# Fitting a Minibinder to Adenylyl-Sulfate Kinase

The surface covered by this binder belongs to a Streptomyces adenylyl-sulfate kinase, whose sequence here may represent a single domain. It is largely helical, with adjoining strand and loop residues, and it mixes leucines and valines with several arginines. The binder is a helical protein of 82 residues. All structures and binding effects described here are computed predictions, not laboratory measurements.

Target: MLVRPEQCCCGVTVWLTGSPDAGTSPLAHAVAERLRGAGRRVAVLEAVDVRQTGLTAEVLARNGVIVLVSSTAAPYTDSGEAVRERHGRSGMHFLHVHMTTSTANSDQSEVNGLPYASDLIIRPSTPTTSQPASLLLGLLAEKRFVVGAA

Starting binder: DDDDDDDDDDEEFDELYDEVKEEILDELEEEYEDFDPYSTEELFMALKDVLRDANLDYSRKGIQAILRDFVIQYLKQLAEEQ

Predicted starting complex, target first:
């Protein structure tokens, strides 16, 4: 049995969702800076038009780019499910990361706005991006899109 | 040697992108009688800005691959919606 050598050259779309105060855009930029410093090709997109942004992300990911998409003010929509499905049909890797600042989750109402299951949920403990960035980079390393710190 | 070449990289990307875009649009108009190149104008403008801001190393072949793939995927998306 051979260990798969790597997905280090493979593109991936990382779709960040969260409320406006969750910090999706600062997180995307912080992670992009660290990935570029590690020699990866990275693009940061703002999801103004979910369909157009999804198309652009898919194409860049097919061309070996790590694409970080920030959804800063849009409510969660079924359009995100369509983007994930198109990535799947095209064989493109897609990760959904949801950021939440809410501590009022006793009735699980926060998941009502998500059209599909998240690959990672981040609850920032401080207003900085350090913890969220480490969690997201950890996910990428776990999935073998980047080389882990070792 | 060269006196004022500091702005050449942006001009080179813009010219190369636009040249490749026109080549691809011309190809599509010849292959598809119903193709409307104006339907893609906003998409190509947005893509140009994304590629410029990403500042990746672009060759002519790299830009060609990206733009062809972009149009193919766009046309597939339209067909699925209609």

At the start, the binder's third helix lies against target Arg51, Leu55, Val59, Arg62, Asn63 and Arg86. Its second helix meets target Leu45 and Gln52, and the loop between them reaches target Arg41. Each design alters the incumbent, the best binder so far, and is compared with it. Changes always refer to binder residues.

## 1. I66L

Binder Ile66, in the third helix, packs against target Asn63. Replacing it with leucine is predicted to leave the stability of the complex about the same. Leu66 keeps that contact and also reaches target Val59, but the added contact brings no evident benefit. The starting binder remains the incumbent.

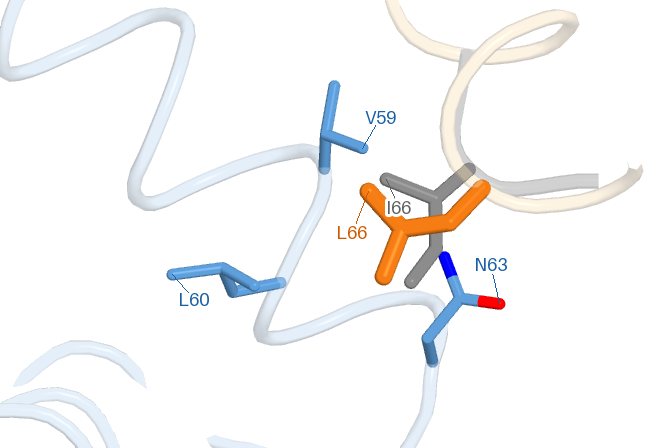
The I66L change beside target Val59, Leu60 and Asn63, with the old side chain gray, the new one orange and target residues blue. In every panel, a dashed line is a polar contact in that particular model; only those that persist from model to model count as bonds in the text.

## 2. A65S + Q73R + E81L

All three positions lie in the third helix. Binder Ala65 grazes target Asn63, Gln73 packs on target Leu55 and makes a backbone hydrogen bond with Arg86, and Glu81 packs and forms a salt bridge with target Arg51.

The combination is predicted to destabilize the complex severely, and no reliable binding arrangement emerges. Removing an acid and adding a base may both be unfavorable on an arginine-rich surface, although this design cannot separate the effects.

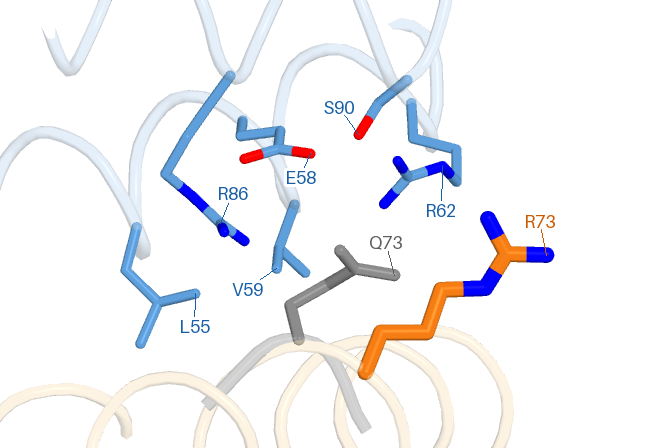
Q73R near target Leu55, Arg62 and Arg86, with the variant overlaid on the earlier design's pose.

## 3. Q73R

Here only binder Gln73, the neighbor of target Leu55 and Arg86, is replaced. This change is predicted to destabilize the complex greatly, again leaving the binder's placement uncertain. It could therefore account for the previous result by itself. A long, positively charged side chain plausibly fits poorly near target Arg62 and Arg86. The incumbent stands.

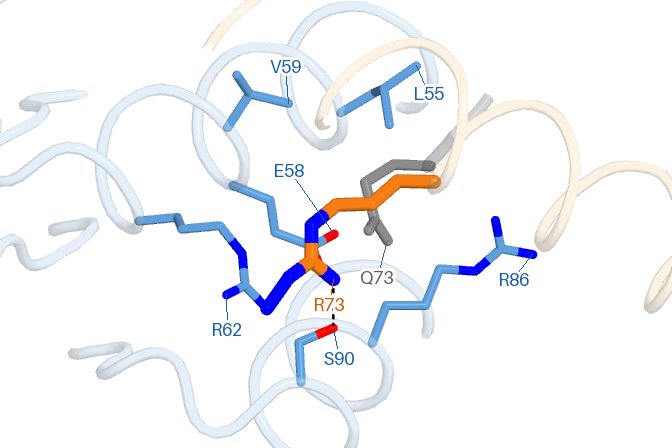
Q73R among target Leu55, Glu58, Arg62 and Arg86.

## 4. Q77M

Binder Gln77, in the third helix, only brushes target Arg51, Leu55 and Arg86. Methionine in its place is predicted to stabilize the complex. Met77 packs against Arg86, and binder Leu56 gains a contact with target Val65 elsewhere. Arginine has a hydrocarbon stem beneath its charged tip, and a flexible, nonpolar methionine may cover this better than glutamine does. This design becomes the incumbent.

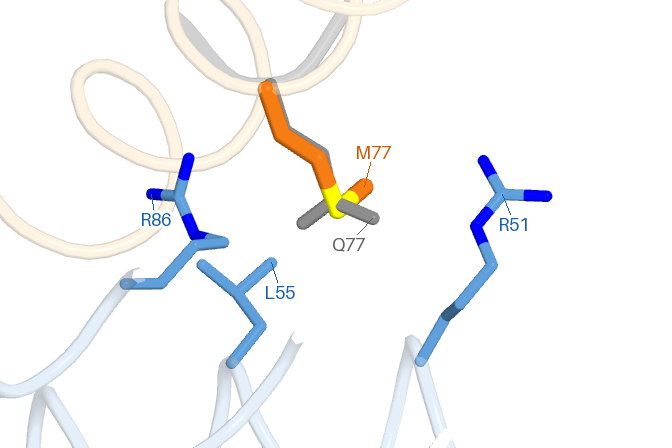
Q77M beside target Arg51, Leu55 and Arg86.

## 5. E15P + D69E

Binder Glu15, in the first helix, has no lasting contact with the target. Asp69, in the third, packs on target Val59 and Arg62 and forms a salt bridge with the latter.

Together the changes are predicted to destabilize the complex sharply, and no dependable pose is found. Glutamate preserves the charge at position 69, but its extra methylene may misplace the carboxylate. Proline can disturb a helix, so this result alone implicates neither change specifically. Both are dropped.

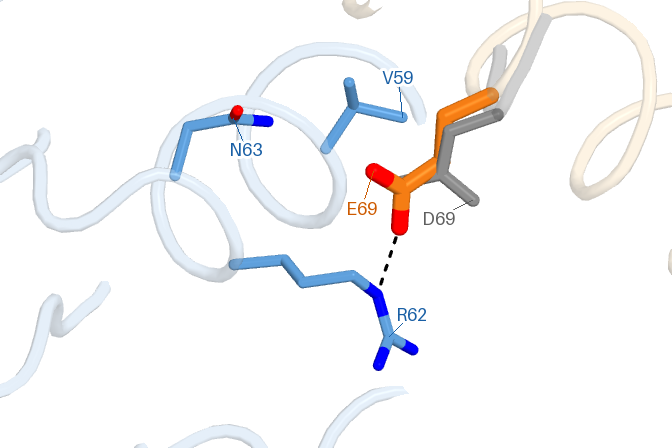
D69E near target Val59, Arg62 and Asn63.

## 6. L43A + L56W

Binder Leu43, in the second helix, rests on target Gln52, while loop residue Leu56 packs against target Arg41 and Val65. The pair of changes is predicted to destabilize the complex strongly.

Ala43 merely skims target Gln52 and Thr56, and Trp56 keeps Arg41 but loses Val65. Binder Val50, Asp69 and Gln73 also lose their packing on target Leu45, Val59 and Leu55, respectively. Shrinking one side chain while enlarging another appears to unseat much of the interface, and the incumbent is retained.

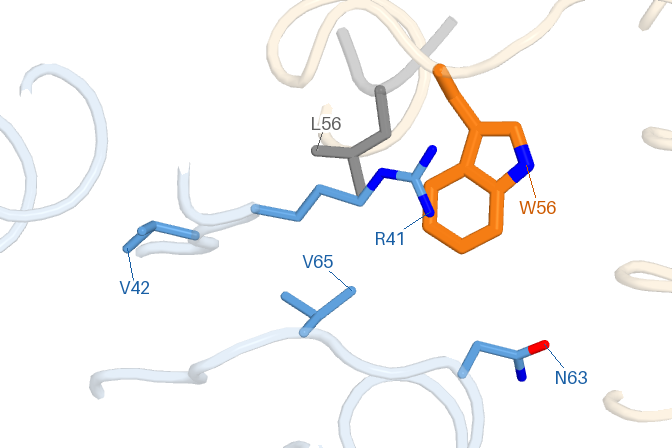
L56W near target Arg41, Val42 and Val65.

## 7. I66L + D69E

These changes lie one helical turn apart, where binder Ile66 meets target Asn63 and Asp69 meets target Val59 and Arg62. The design is predicted to destabilize the complex heavily, with no well-defined docking. Since I66L was neutral in the starting binder, suspicion falls on D69E, which is shared with design 5. The length of this acid may matter as much as its charge.

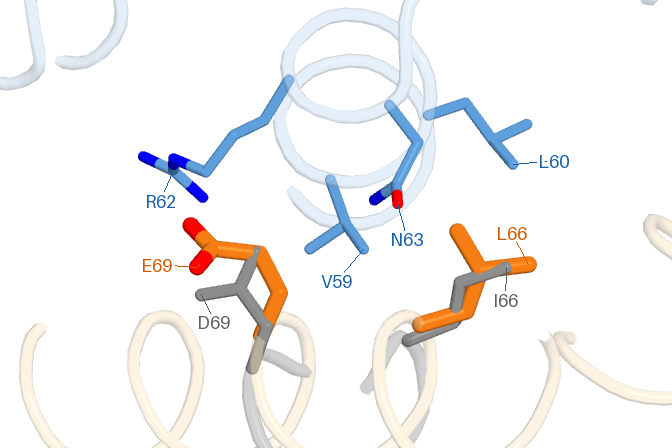
I66L + D69E near target Val59, Arg62 and Asn63, superimposed on the earlier design's pose.

## 8. M77S

The incumbent's Met77 packs on target Arg86. Shortening it to serine is predicted to destabilize the complex. Ser77 touches target Leu55 instead, and the contact between binder Leu56 and target Val65 disappears. With glutamine and serine both faring less well, position 77 seems to favor a long, nonpolar side chain. Methionine stays.

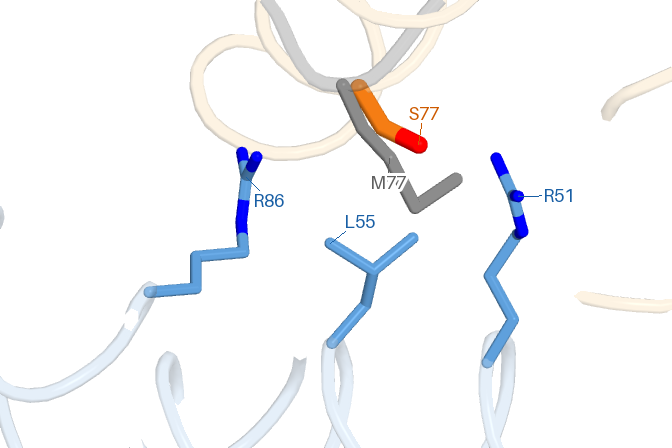
M77S beside target Arg51, Leu55 and Arg86.

## 9. E42Q + Y74W + E81T

Binder Glu42, in the second helix, makes no steady target contact. In the third helix, Tyr74 packs on target Leu55 and Glu81 pairs with target Arg51. This set is predicted to destabilize the complex by a wide margin.

Gln42 grazes target Gln52, Trp74 still meets Leu55, and Thr81 touches Arg51 without a salt bridge. The binder shifts, and its Asp69 loses target Val59. The larger ring, the loss of negative charge or both could be responsible. None of the changes is kept.

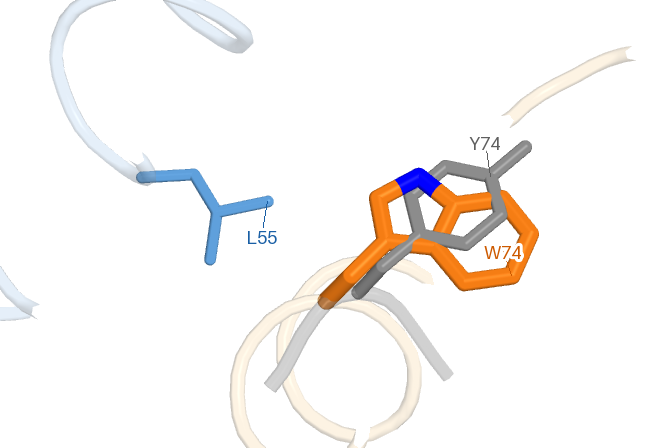
Y74W beside target Leu55.

## 10. L56S + I66L

Binder Leu56 lies against target Arg41 and Val65, and Ile66 against target Asn63. Changing both is predicted to destabilize the complex drastically, and the binder finds no convincing position. Given the neutral result for I66L alone, L56S is the likelier cause. Serine is probably too small and polar to supply leucine's packing, and the incumbent keeps both residues.

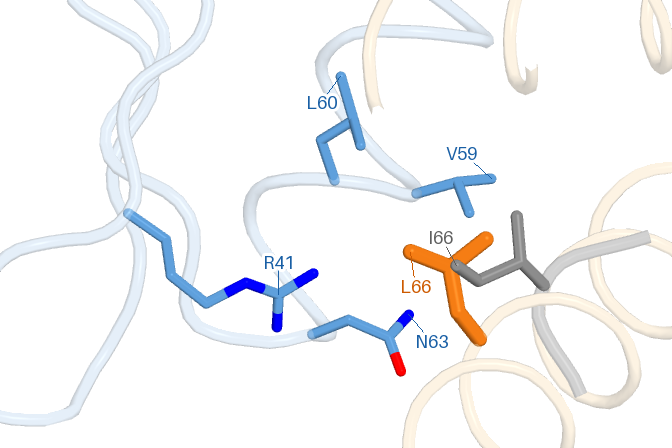
I66L with target Arg41, Val59, Leu60 and Asn63.

## 11. V50I + Q73K

Binder Val50, in the second helix, packs on Leu45 in a target strand, while Gln73 packs on target Leu55. These changes are predicted to destabilize the complex greatly, leaving its geometry unresolved. Lysine, like arginine before it, brings positive charge near target arginines, although crowding by Ile50 may also contribute. The design is set aside.

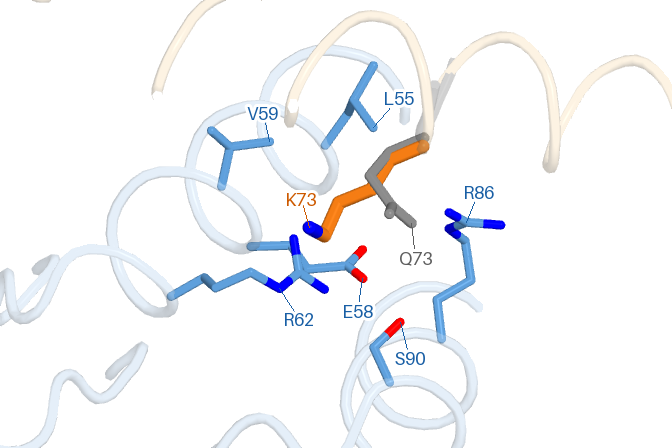
Q73K near target Leu55, Arg62 and Arg86, with the variant placed on the earlier design's pose.

## 12. I66S + Q73I + Y74F

Binder Ile66 contacts target Asn63, and both Gln73 and Tyr74 contact target Leu55. The triple change is predicted to destabilize the complex severely, with no trustworthy pose. No positive charge is added, so repulsion cannot explain this result. Lost bulk at 66, a branched side chain at 73 and the missing hydroxyl at 74 are all possible causes. The incumbent holds.

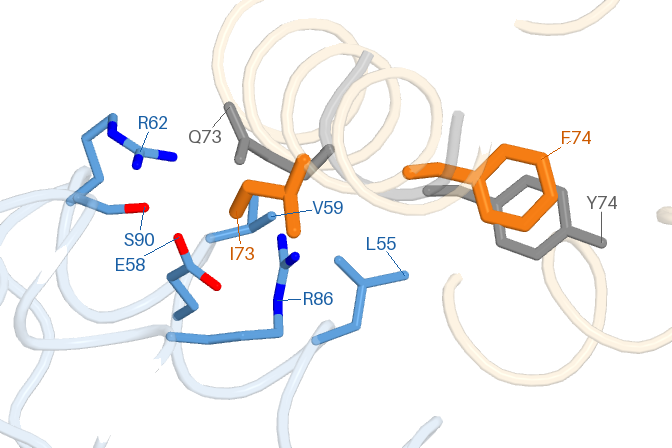
Q73I + Y74F near target Leu55, Val59 and Arg86, overlaid on the earlier design's pose.

## 13. I66Y + E80Q

Binder Ile66 sits against target Asn63, while Glu80, farther along the same helix, forms salt bridges with target Arg86 and Arg89. The substitutions are predicted to destabilize the complex strongly, and the docking becomes indeterminate. Glutamine cannot form those salt bridges, and tyrosine may be too large for position 66. Their shares are unknown, and neither is adopted.

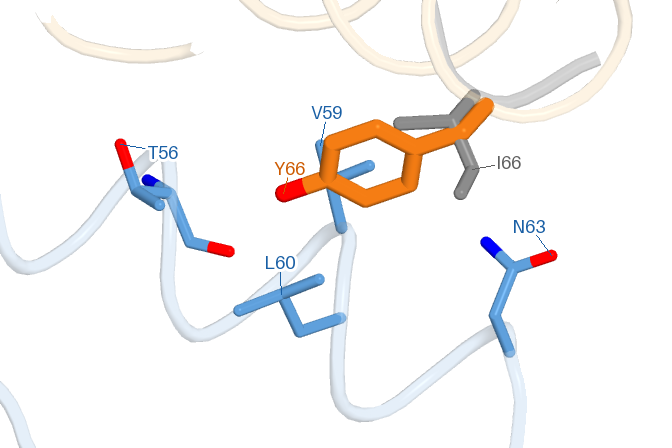
I66Y near target Thr56, Val59, Leu60 and Asn63, superimposed on the earlier design's pose.

## 14. I66V + D69W

Binder Ile66 packs on target Asn63, and Asp69 on target Val59 and its salt-bridge partner Arg62. This design is predicted to destabilize the complex sharply and yields no credible arrangement. Tryptophan removes the charge and adds much bulk, while valine trims the neighboring packing. The result fits a preference for a short acid at 69 without isolating it. The incumbent is unchanged.

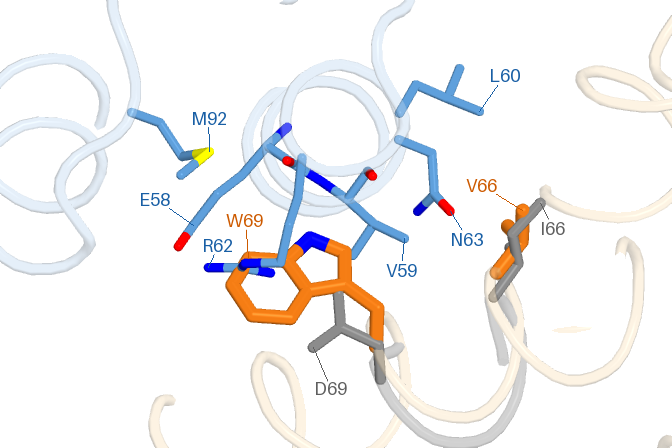
I66V + D69W near target Val59, Arg62 and Asn63, laid over the earlier design's pose.

## 15. D4A + E15P + Y58F

Binder Asp4 lies near the amino terminus, Glu15 in the first helix and Tyr58 in the loop before the third helix. None touches the target consistently. Together the changes are predicted to stabilize the complex, and this design becomes the incumbent.

Ala4 and Pro15 still make no steady contact, but Phe58 packs on target Arg41 and Val65. Losing the hydroxyl may let the ring settle against this patch, making Y58F the likeliest contributor, though it is not tested alone. The tolerance of Pro15 here also points further toward D69E as the problem in design 5.

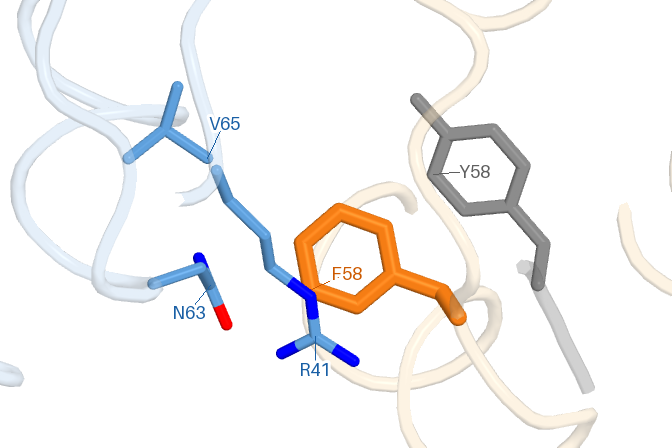
Y58F beside target Arg41, Asn63 and Val65.

## 16. A54G + F70L

Binder Ala54, in the second helix, packs on target Ala43, and Phe70, in the third, covers target Leu55 and Val59. Reducing both side chains is predicted to stabilize the complex.

Gly54 only brushes target Arg36 and Val42, while Leu70 retains both of phenylalanine's partners. Elsewhere, binder Phe58 gains target Asn63, Ile66 gains Val59 and Met77 gains Arg51. Less bulk may allow the binder to sit closer, although neither change can be credited separately. Both pass into the new incumbent.

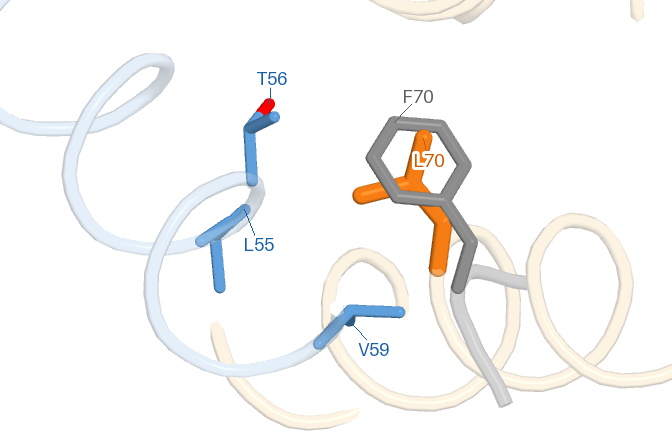
F70L beside target Leu55, Thr56 and Val59.

## 17. E42N + V50M + F58L

Binder Glu42 now lightly touches target Gln52, Val50 packs on target Leu45, and Phe58 rests on target Arg41, Asn63 and Val65. The three changes are predicted to destabilize the complex greatly.

Asn42 still grazes Gln52, and Met50 reaches target Thr56 as well as Leu45. Leu58, however, keeps only a faint contact with Arg41, and binder Leu56 and Asp57 lose their backbone hydrogen bonds with that arginine. The loop may need the aromatic ring to stay seated, or the longer methionine may push it away. The incumbent is retained.

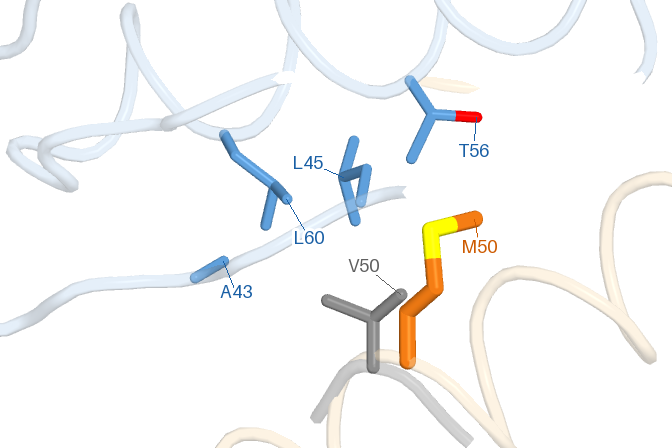
V50M near target Ala43, Leu45, Thr56 and Leu60.

## What the predictions favor

The best binder is design 16, which carries D4A + E15P + A54G + Y58F + F70L + Q77M. It is predicted to form a far more stable complex than the starting binder, with a confidently modelled interface.

Final binder: DDDADDDDDDEEFDPLYDEVKEEILDELEEEYEDFDPYSTEELFMALKDVLRDGNLDFSRKGIQAILRDLVIQYLKMLAEEQ

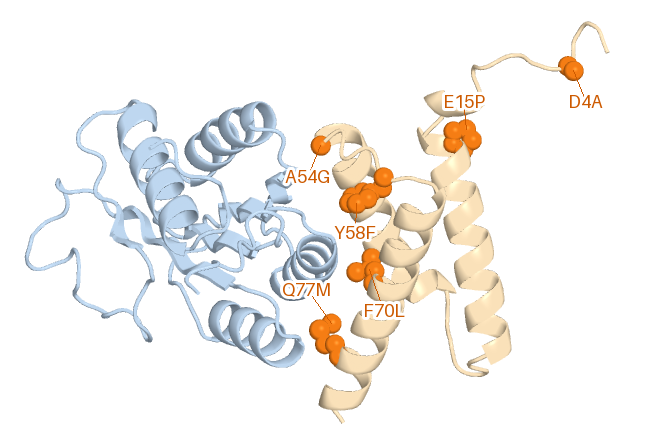
The final complex, with the target pale blue, the binder pale orange and side chains that differ from the start shown as orange spheres.

The predictions favor nonpolar side chains of closely matched size along the third helix. Binder Ile66, Leu70, Tyr74 and Met77 together cover target Asn63, Val59, Leu55 and Arg51. Position 66 accepts leucine in the starting binder, and position 77 prefers methionine to the polar residues tried. From the second helix, binder Leu43, Leu47 and Val50 pack on target Gln52, Leu60 and Leu45. In the loop, binder Leu56 and Phe58 cover target Arg41 and Val65, supported by backbone hydrogen bonds from positions 56 and 57 to Arg41.

Acids complete the modelled interface, with binder Asp69, Glu80 and Glu81 pairing with target Arg62, Arg89 and Arg51. The clearest thing to avoid is arginine in place of binder Gln73, and probably lysine too. Evidence from combined changes also argues against lengthening Asp69, neutralizing Glu80 or Glu81, making Leu56 much smaller or larger, and giving up the ring at position 58.